# Side-chain changes in a nanobody against an RNase H type-1 domain

The target was an RNase H type-1 domain-containing protein from Brassiceae.

Target sequence (possibly one domain of the protein): MSLQTPTPFVTCKTGAAWNKSSNKAGLAWVFIEITDAKKNQGSMTQDLVTSPLIAEALALRSGLVSAADMNLTQIHIFSDNSTLIRAINNDMQIKEIYEIITNIQQIASAFVDISFSHLSRNFNSEADTLAKNAIATLVVSDPLMRGTWT

Starting nanobody, numbered sequentially along the chain: QVQLQESGGGLVQAGGSLRLSCAASGRTLSIYAIGWFRQAPGKEREFVAAIKWNLPITKYVDSVKGRFTISRDNSKNTVYLEMNSLKPEDTAVYYCGAGTVGRSRWEEPENYNYWGQGTQVTVSS

Predicted starting complex, target first:
């Protein structure tokens, strides 16, 4: 086995849904070329999220961490948040997400080949839906929100 | 912010050798790819060689393979381009660039965020 045998390229689309009233976010990621339904997507919720930009950055990091956990070495990562993609690619210091982007860059540096690209929202519907479903489930299960659920 | 400074250019006879240096300051280079490009008068800036700092994976344009070697020295925060068997067609201003690793098309100069001022290499026949 060679020391640097790259895995095939995969595509990862990421998305987030932010609930301003609860300061919570649904985070989601989808791997296109992976056919195993147990591995080809994921979602989670995150507490204490104070902006949609933070939510999108966390979703992208979660997709990247999932790729690293699967020992992928070559990946194309997409977000429909152009501010996030510009910050990553142009080495911009946006205070709100600076620590998240630093962590993304550190994880990315271990990949043989990686790219971060903007994707039109029209082509990101699966990740957006997964993120919305994650936060919708959380709202229903929240004891403070059950009395107001319709 | 990364600042880059090239050195080591000069005049050399065909068949000779030069070593270019690209010294970097600012942020840690572990998150960057470092590339060498060259530009002859009236031509576009062309890719020569690149190294991904953290995984020292290298790439070369075909016309320099076997003659040029790109390397790094972590302790000096410096990338080198060792040029052997130089030809008159290697005459150009050589630039080093740094781009984040997420811009994976290392042959494309638009994927580099920081550039040095350039160093002239002239190969006489």
């Amino acid at each position: 086995m060679s020391l640097q045998t790259p895995t095939p390229f995969v595509t990862c689309k990421t998305g987030a849904a932010w609930n301003k009233s609860s300061n919570k976010a649904g985070l989601a990621w989808v791997f296109i070329e992976i056919t195993d339904a147990k591995k080809n997507q994921g979602s989670m919720t995150q507490d204490l999220v104070t902006s949609p930009l933070i939510a999108e950055a966390l979703a992208l990091r979660s997709g990247l961490v999932s790729a690293a956990d699967m020992n992928l070495t070559q990946i194309h990562i997409f977000s429909d948040n152009s501010t996030l993609i510009r910050a990553i690619n142009n080495d911009m210091q946006i205070k709100e997400i600076y620590e998240i982007i630093t962590n993304i860059q550190q994880i990315a540096s271990a990949f043989v080949d990686i790219s971060f690209s903007h994707l039109s929202r029209n082509f990101n519907s699966e990740a957006d839906t997964l993120a919305k479903n994650a936060i919708a489930t959380l709202v229903v299960s929240d004891p403070l929100m059950r009395g107001t659920w319709t | 912010q990364v600042q880059l400074q090239e050195s080591g250019g000069g005049l050399v006879q065909a068949g000779g050798s030069l070593r270019l240096s690209c010294a970097a300051s600012g942020r840690t280079l572990s998150i960057y790819a470092i590339g060498w490009f060259r530009q002859a008068p009236g031509k576009e800036r062309e890719f020569v060689a690149a190294i991904k700092w953290n995984l020292p994976i290298t790439k070369y344009v075909d016309s320099v393979k076997g003659r040029f070697t790109i390397s790094r020295d972590n302790s000096k925060n410096t990338v080198y381009l060792e040029m052997n068997s130089l030809k008159p067609e290697d005459t150009a201003v050589y630039y080093c660039g740094a781009g984040t690793v997420g811009r994976s098309r290392w042959e494309e100069p638009e994927n580099y965020n920081y550039w040095g001022q350039g160093t002239q290499v002239t190969v006489s026949s």

All structures and binding outcomes here were predicted by computation, and none was measured.

## Trial 1: R103H

The binder's Arg103, in CDR3, lay against a target helix, hydrogen-bonding to the backbone of Asn89 and to Asn90. Against the target, the R103H variant was predicted to perform worse than the starting design, which remained the baseline, the best design so far. The variant could not be placed reliably. Histidine is shorter and mostly uncharged, so it probably could not reproduce arginine's hydrogen bonds.

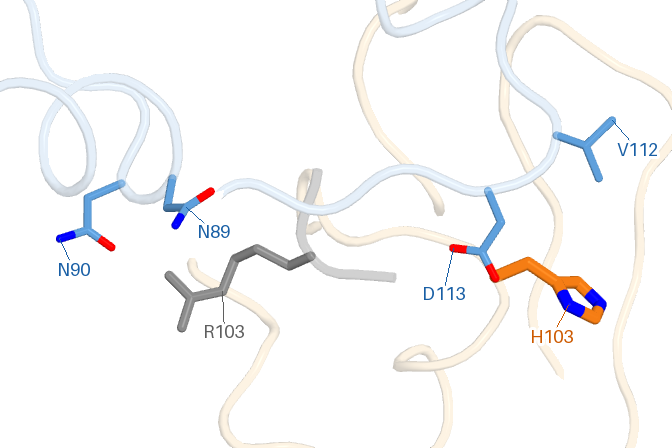
R103H overlaid on the baseline pose near target Asn89 and Asn90, with the old side chain gray, the new one orange and target residues blue. These views use one predicted model apiece and draw its polar contacts as dashes; the text goes by what most predictions agree on, which may be fewer bonds.

## Trial 2: R27S

In CDR1, Arg27 formed a salt bridge with Asp91 in a target loop. The model suggested that R27S left affinity far lower than before, and the change was dropped. No dependable pose emerged. Serine has neither the charge nor the reach for that bridge, which likely helped anchor the binder.

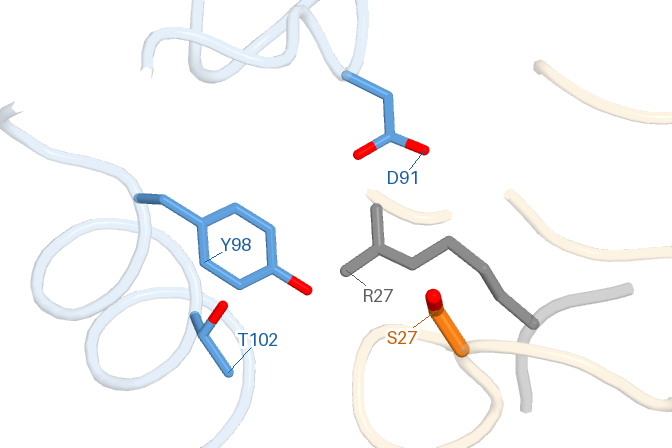
R27S with target Asp91, Tyr98 and Thr102.

## Trial 3: R103F

R103F put an aromatic ring in place of the arginine that bonded to the target's Asn89 and Asn90. In the prediction, this variant looked like a much worse binder than the baseline and was discarded. Its placement was uncertain. Phenylalanine's side chain offers no hydrogen-bond donor, which may explain why it fared even worse than histidine at this polar site.

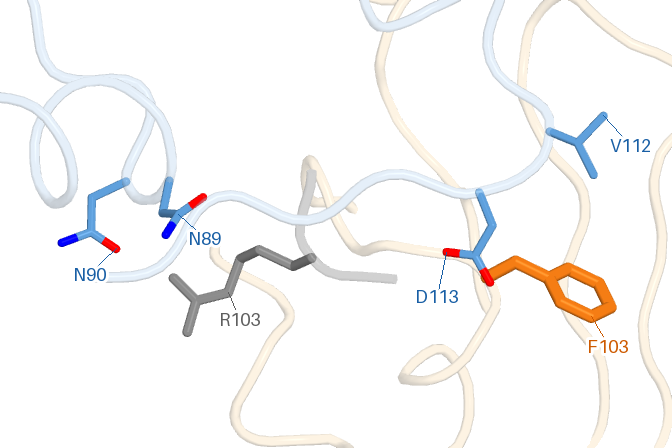
R103F overlaid on the baseline pose near target Asn89 and Asn90.

## Trial 4: Y32I

Tyr32 in CDR1 rested against the target's Asp91 and hydrogen-bonded to it. With Y32I, predicted engagement with the target was impaired, so tyrosine stayed. The model found no convincing arrangement for the complex. Isoleucine lacks both ring and hydroxyl, and probably made a poor neighbor for a carboxylate.

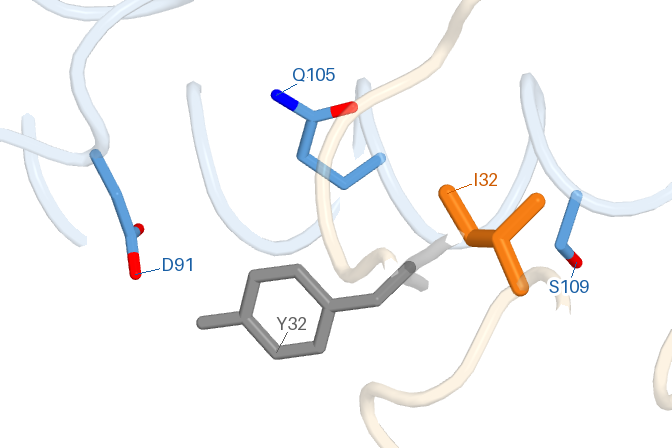
Y32I with target Asp91, Gln105 and Ser109.

## Trial 5: K52S, N54G, L55S and R103K

In CDR2, Lys52 bonded to the backbone of the target's Phe111 and Val112, Asn54 bonded to its Ser109, and Leu55 lay against its Ala110 and Val112. These changed together with Arg103, the partner of target Asn89 and Asn90.

The variant was predicted to perform far worse than the baseline and was set aside. It had no trustworthy pose. Shortening four contacting side chains plausibly removed too much interface, although no single change could be blamed.

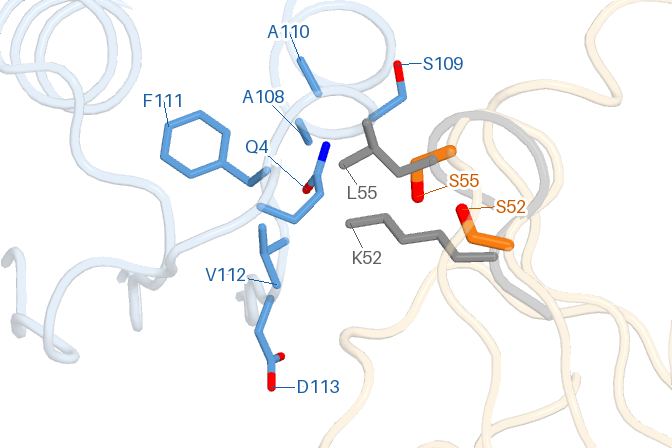
L55S and K52S overlaid on the baseline pose near target Ala110, Phe111 and Val112.

## Trial 6: L55V

L55V alone trimmed the CDR2 leucine that touched the target's Ala110 and Val112, where a helix gives way to a loop. The model suggested higher affinity than before, and this variant became the baseline.

Valine kept both contacts, and the binder's Thr100 gained one with target Gln105. A smaller hydrophobic residue may have let the binder settle differently while still covering this nonpolar patch.

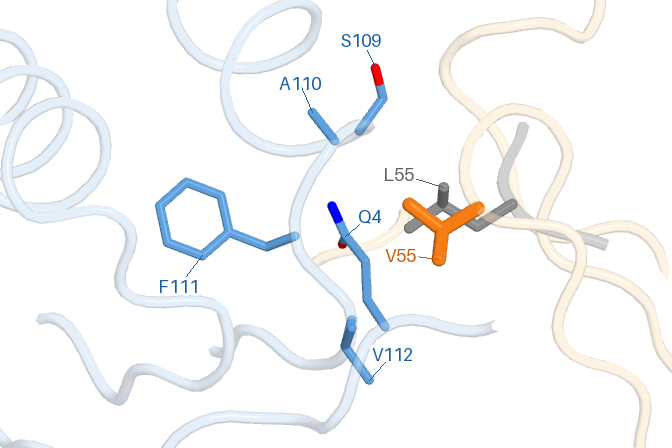
L55V with target Ala110, Phe111 and Val112.

## Trial 7: T100V and N113R

The CDR3 residues Thr100 and Asn113 both hydrogen-bonded to the backbone of target Asn89, and Thr100 also touched target Asp91 and Gln105. Computationally, the T100V and N113R variant looked like a far worse binder than the baseline, and neither change was kept.

The complex could not be modelled with confidence. Valine lacks threonine's hydroxyl and arginine is much longer than asparagine, so both backbone bonds may have been lost at once.

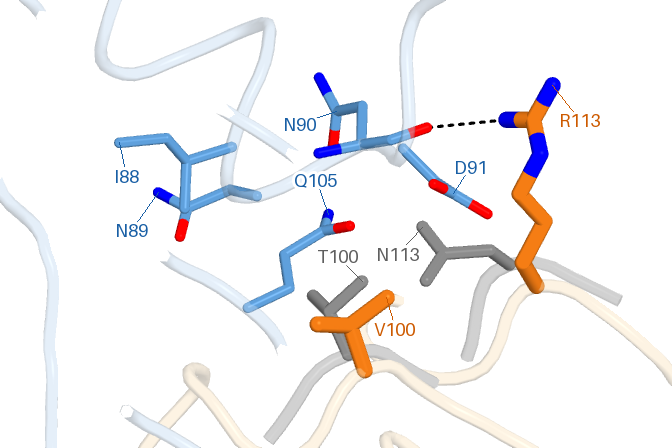
T100V and N113R with target Asn89, Asp91 and Gln105.

## Trial 8: K52W

K52W replaced the CDR2 lysine that bonded to the backbone of target Phe111 and Val112. Predicted engagement was severely impaired, and the baseline stood. No clear binding position emerged. Lysine's flexible chain can bring a charged amine to backbone carbonyls, something a bulky, rigid indole probably could not imitate.

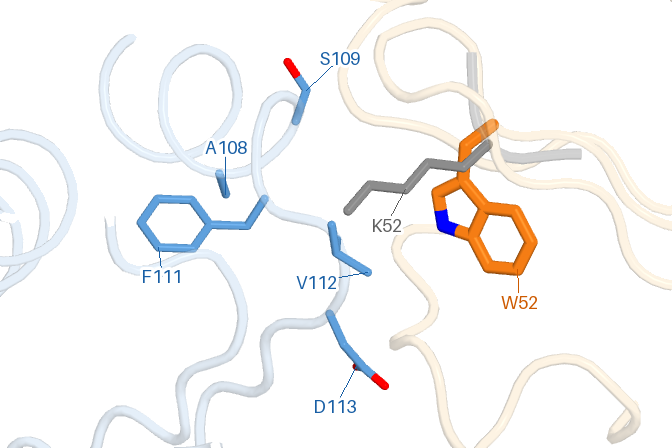
K52W overlaid on the baseline pose near target Phe111, Val112 and Asp113.

## Trial 9: T100V and V101P

T100V was now paired with V101P. The binder's Thr100 bonded to the backbone of target Asn89, while its Val101 lay against helical target residues Ala108 and Ser109. The variant was predicted to perform better than the baseline, and both changes were carried forward.

Val100 touched target Asn89 and Asp91 without the hydrogen bond, and Pro101 kept the helix contacts. The binder's Arg27 lost a bond to target Tyr98, and its Val55 lost touch with target Val112. These contacts did not explain the gain, though proline may have stiffened CDR3 in a useful shape. Since Val100 was tolerated here, suspicion for trial 7 shifted toward N113R, without proof.

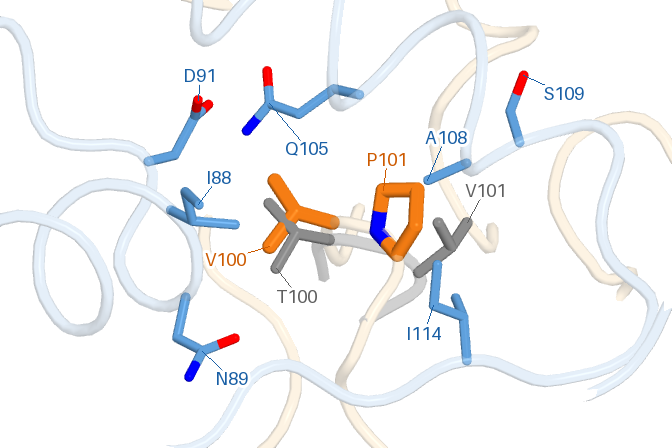
T100V and V101P with target Asn89, Asp91, Ala108 and Ser109.

## Trial 10: K52I

In this baseline, the binder's Lys52 bonded to the backbone of target Val112. The model suggested that K52I left affinity far lower, so lysine was retained. The pose was again unreliable. With both isoleucine and the larger tryptophan faring badly, the missing amine seemed a likelier cause than bulk alone.

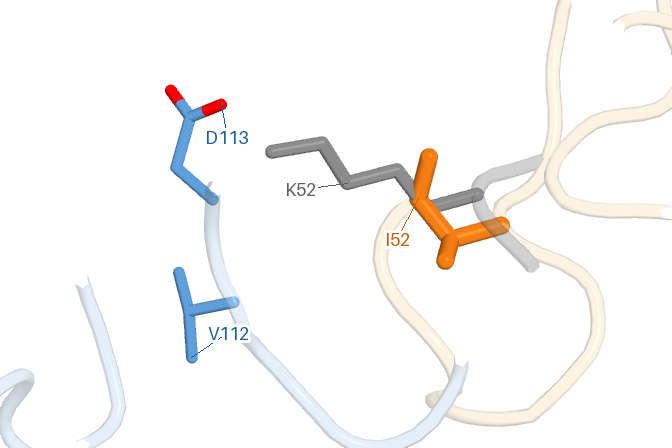
K52I overlaid on the baseline pose near target Val112 and Asp113.

## Trial 11: V100T and P101L

In CDR3, Val100 touched target Asn89 and Asp91, and Pro101 touched target Ala108 and Ser109. In the model, the V100T and P101L variant looked like a worse binder than the baseline and was not adopted.

Thr100 regained its bond to the target's Asn89 backbone, but Leu101 contacted only Ser109. The restored bond may not have offset poorer packing or the loss of proline's rigidity, though the two changes were not separated.

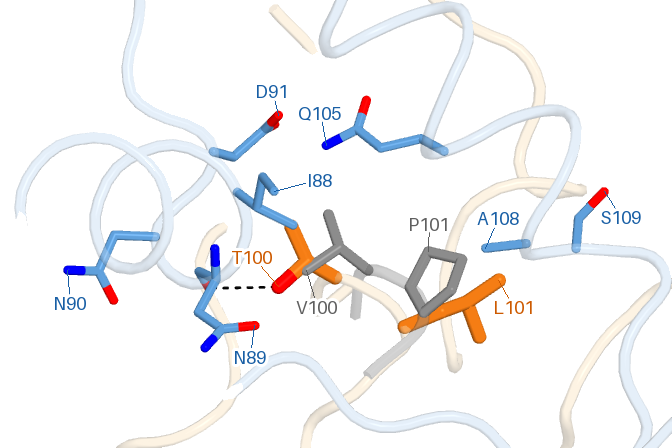
V100T and P101L with target Asn89, Asp91, Ala108 and Ser109.

## Trial 12: Y114N

Tyr114 in CDR3 leaned on the target's Asp91 and hydrogen-bonded to it. With Y114N, engagement was expected to be impaired, and the baseline was unchanged.

Asparagine only grazed Asp91. The binder's Tyr32 also lost its bond to that aspartate, and its Ile31 lost contact with target Gln105. Polarity alone seemed insufficient: tyrosine's long ring probably delivered the hydroxyl and helped seat CDR1.

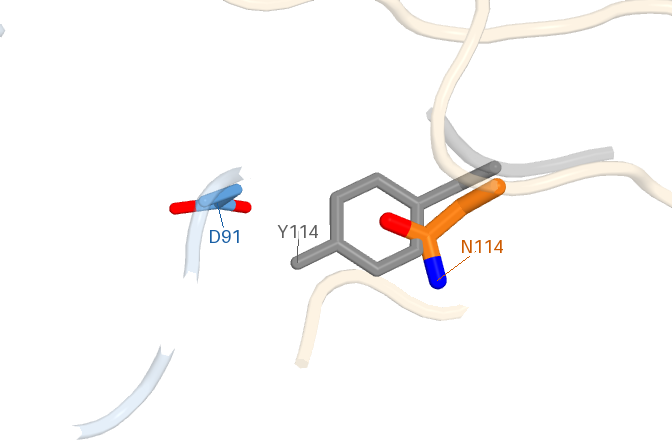
Y114N with target Asp91.

## Trial 13: V55L, G99K, R105G and E108I

The binder's Val55 touched target Ala110, whereas Gly99, Arg105 and Glu108 in CDR3 made no consistent contact with the target. The variant with all four changes was predicted to perform better than the baseline and replaced it.

Leu55 reached target Leu3 and Val112, while the new CDR3 residues still had no lasting contacts. In CDR1, Arg27 gained bonds to target Tyr98 and Thr102, and Ser30 gained one to target Gln105. Meanwhile, the binder's Ile31 left target Gln105 and Gln106, and its Tyr32 stopped bonding to target Asp91. A reshaped CDR3 may have shifted the fit, but no change could be credited individually, especially as valine had earlier outdone leucine at position 55.

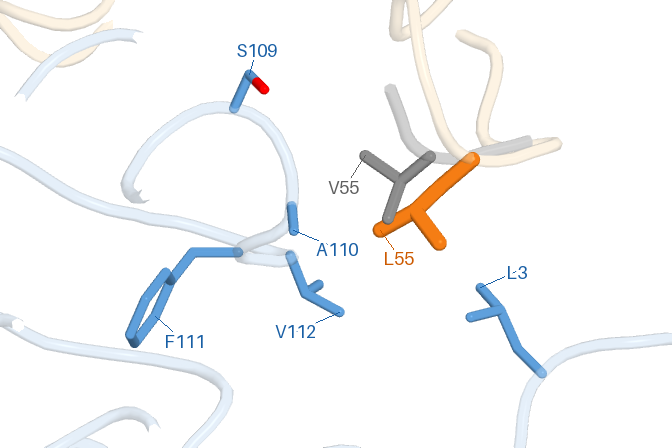
V55L with target Leu3, Ala110 and Val112.

## Trial 14: L55Y and S104E

The binder's Leu55 contacted target Leu3 and Val112, and Ser104 in CDR3 brushed Ser115 on a target strand. The model suggested that L55Y with S104E left affinity far lower, and the pair was rejected.

Tyr55 touched target Val112 and bonded to the Ala110 backbone, while Glu104 touched target Ser115 and bonded to His76. Other bonds formed too, but the salt bridge from binder Arg27 to target Asp91 disappeared, as did the bond from binder Ser30 to target Gln105. The larger side chains may have pulled the binder away from better contacts.

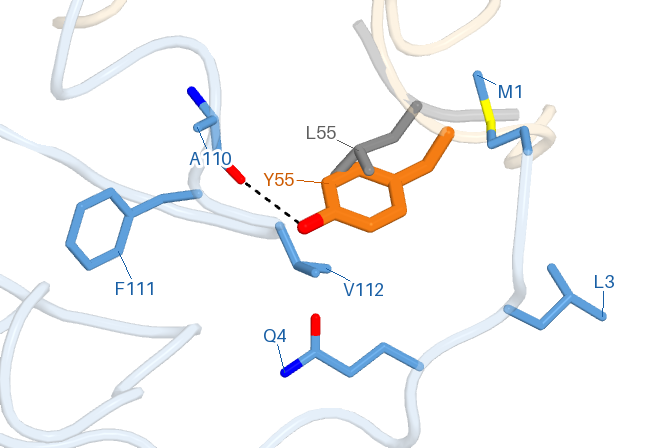
L55Y with target Leu3, Ala110 and Val112.

## Trial 15: Y32M, L55W, V100K and R103Q

The binder's Tyr32 now lay against target Ser109 and Ile114, bonding to the backbone of Val112 and Ile114. Binder Leu55 touched target Leu3 and Val112, binder Val100 touched target Asp91, and binder Arg103 engaged target Asn89 and Asn90. In the prediction, the combined variant looked like a far worse binder than the baseline and went no further.

Met32 still packed but made no hydrogen bonds, Trp55 spread over target Thr73, Phe111 and Val112, and Gln103 made only glancing contacts. Lys100 formed a salt bridge with target Asp91, while the binder's Arg27 lost its own, along with bonds to target Thr102 and Gln105. The lysine may have displaced the arginine, but any of the four changes could have contributed.

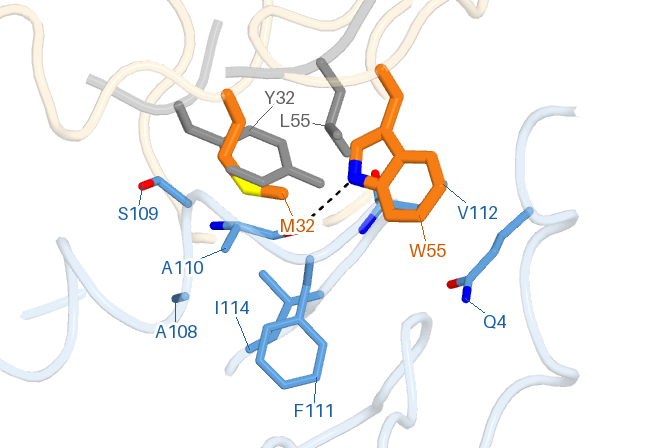
Y32M and L55W with target Ser109, Phe111, Val112 and Ile114.

## Trial 16: P56D

Pro56 in CDR2 made only marginal contact with the target's Leu3. With P56D, predicted engagement was enhanced, and this variant became the baseline.

Asp56 had no persistent target contact. However, the binder's Ile31 returned to target Gln105 and Gln106, and its Lys52 bonded to the backbone of target Val112. The bonds from binder Arg27 and Ser30 gained in trial 13 were lost. The benefit was probably indirect, perhaps because removing proline let CDR2 relax.

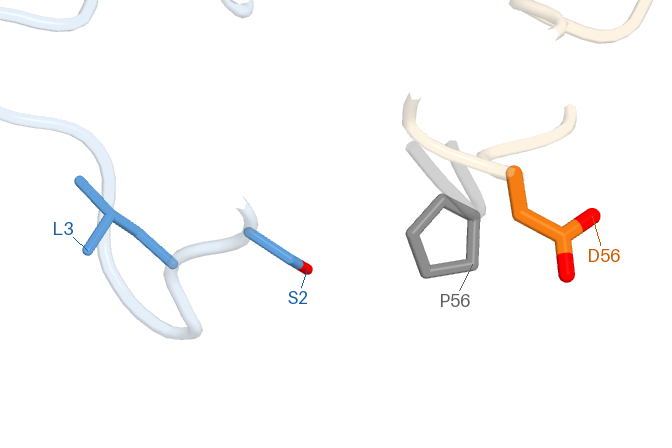
P56D with target Ser2 and Leu3.

## Trial 17: P101W

Pro101 in CDR3 sat against the target's Ala108 and Ser109. The P101W variant was predicted to perform far worse than the baseline, so proline stayed.

Tryptophan touched only Ser109. The binder's Arg103 lost its bond to the target's Asn89 backbone, and its Ser104 lost one to target Asp113. As with leucine, a larger residue seemed to fit poorly against this helix, here disturbing its CDR3 neighbors as well.

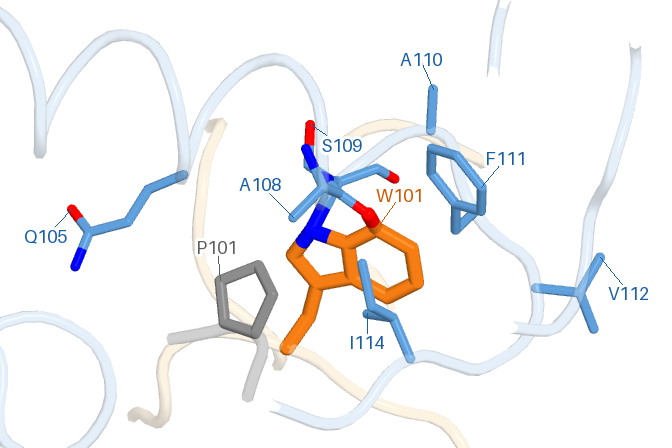
P101W with target Ala108 and Ser109.

## The final design and what the target wants

The best design came from trial 16 and was predicted to bind far better than the start, with a confidently modelled interface. It carried P56D, G99K, T100V, V101P, R105G and E108I, with position 55 back at leucine.

Final sequence: QVQLQESGGGLVQAGGSLRLSCAASGRTLSIYAIGWFRQAPGKEREFVAAIKWNLDITKYVDSVKGRFTISRDNSKNTVYLEMNSLKPEDTAVYYCGAKVPGRSGWEIPENYNYWGQGTQVTVSS

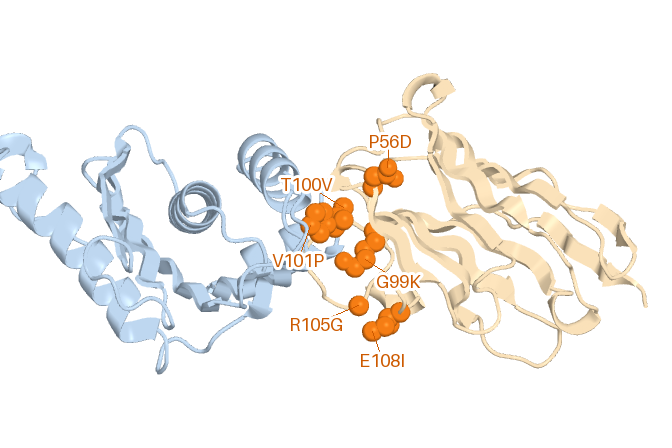
The final complex, with the target pale blue, the binder pale orange and side chains that differ from the start as orange spheres.

The predictions favored long hydrogen-bond donors at the polar anchors. The target's Asp91 was served by binder Arg27 and Tyr114, its Asn89 and Asn90 by binder Arg103, and its Val112 backbone by binder Lys52. Every lone substitution tried at these positions was predicted to weaken binding. Tyrosine was also preferred at binder position 32, although its contacts varied. Binder Asn54, Ser104 and Asn113 bonded to target Ser109, Asp113 and the Asn89 backbone, respectively, but were never changed alone.

For packing, the predictions favored modest nonpolar residues: leucine or valine at binder position 55 against target Ala110 and Val112, and the Val100 and Pro101 pair against target Asp91, Ala108 and Ser109. Aspartate was preferred to proline at binder position 56, apparently through its effect on neighbors.

The predictions argued against stripping donors from the anchors or putting tryptophan at binder position 101. Less certainly, they disfavored aromatics at position 55 and new contacts that came at the cost of the salt bridge between binder Arg27 and target Asp91.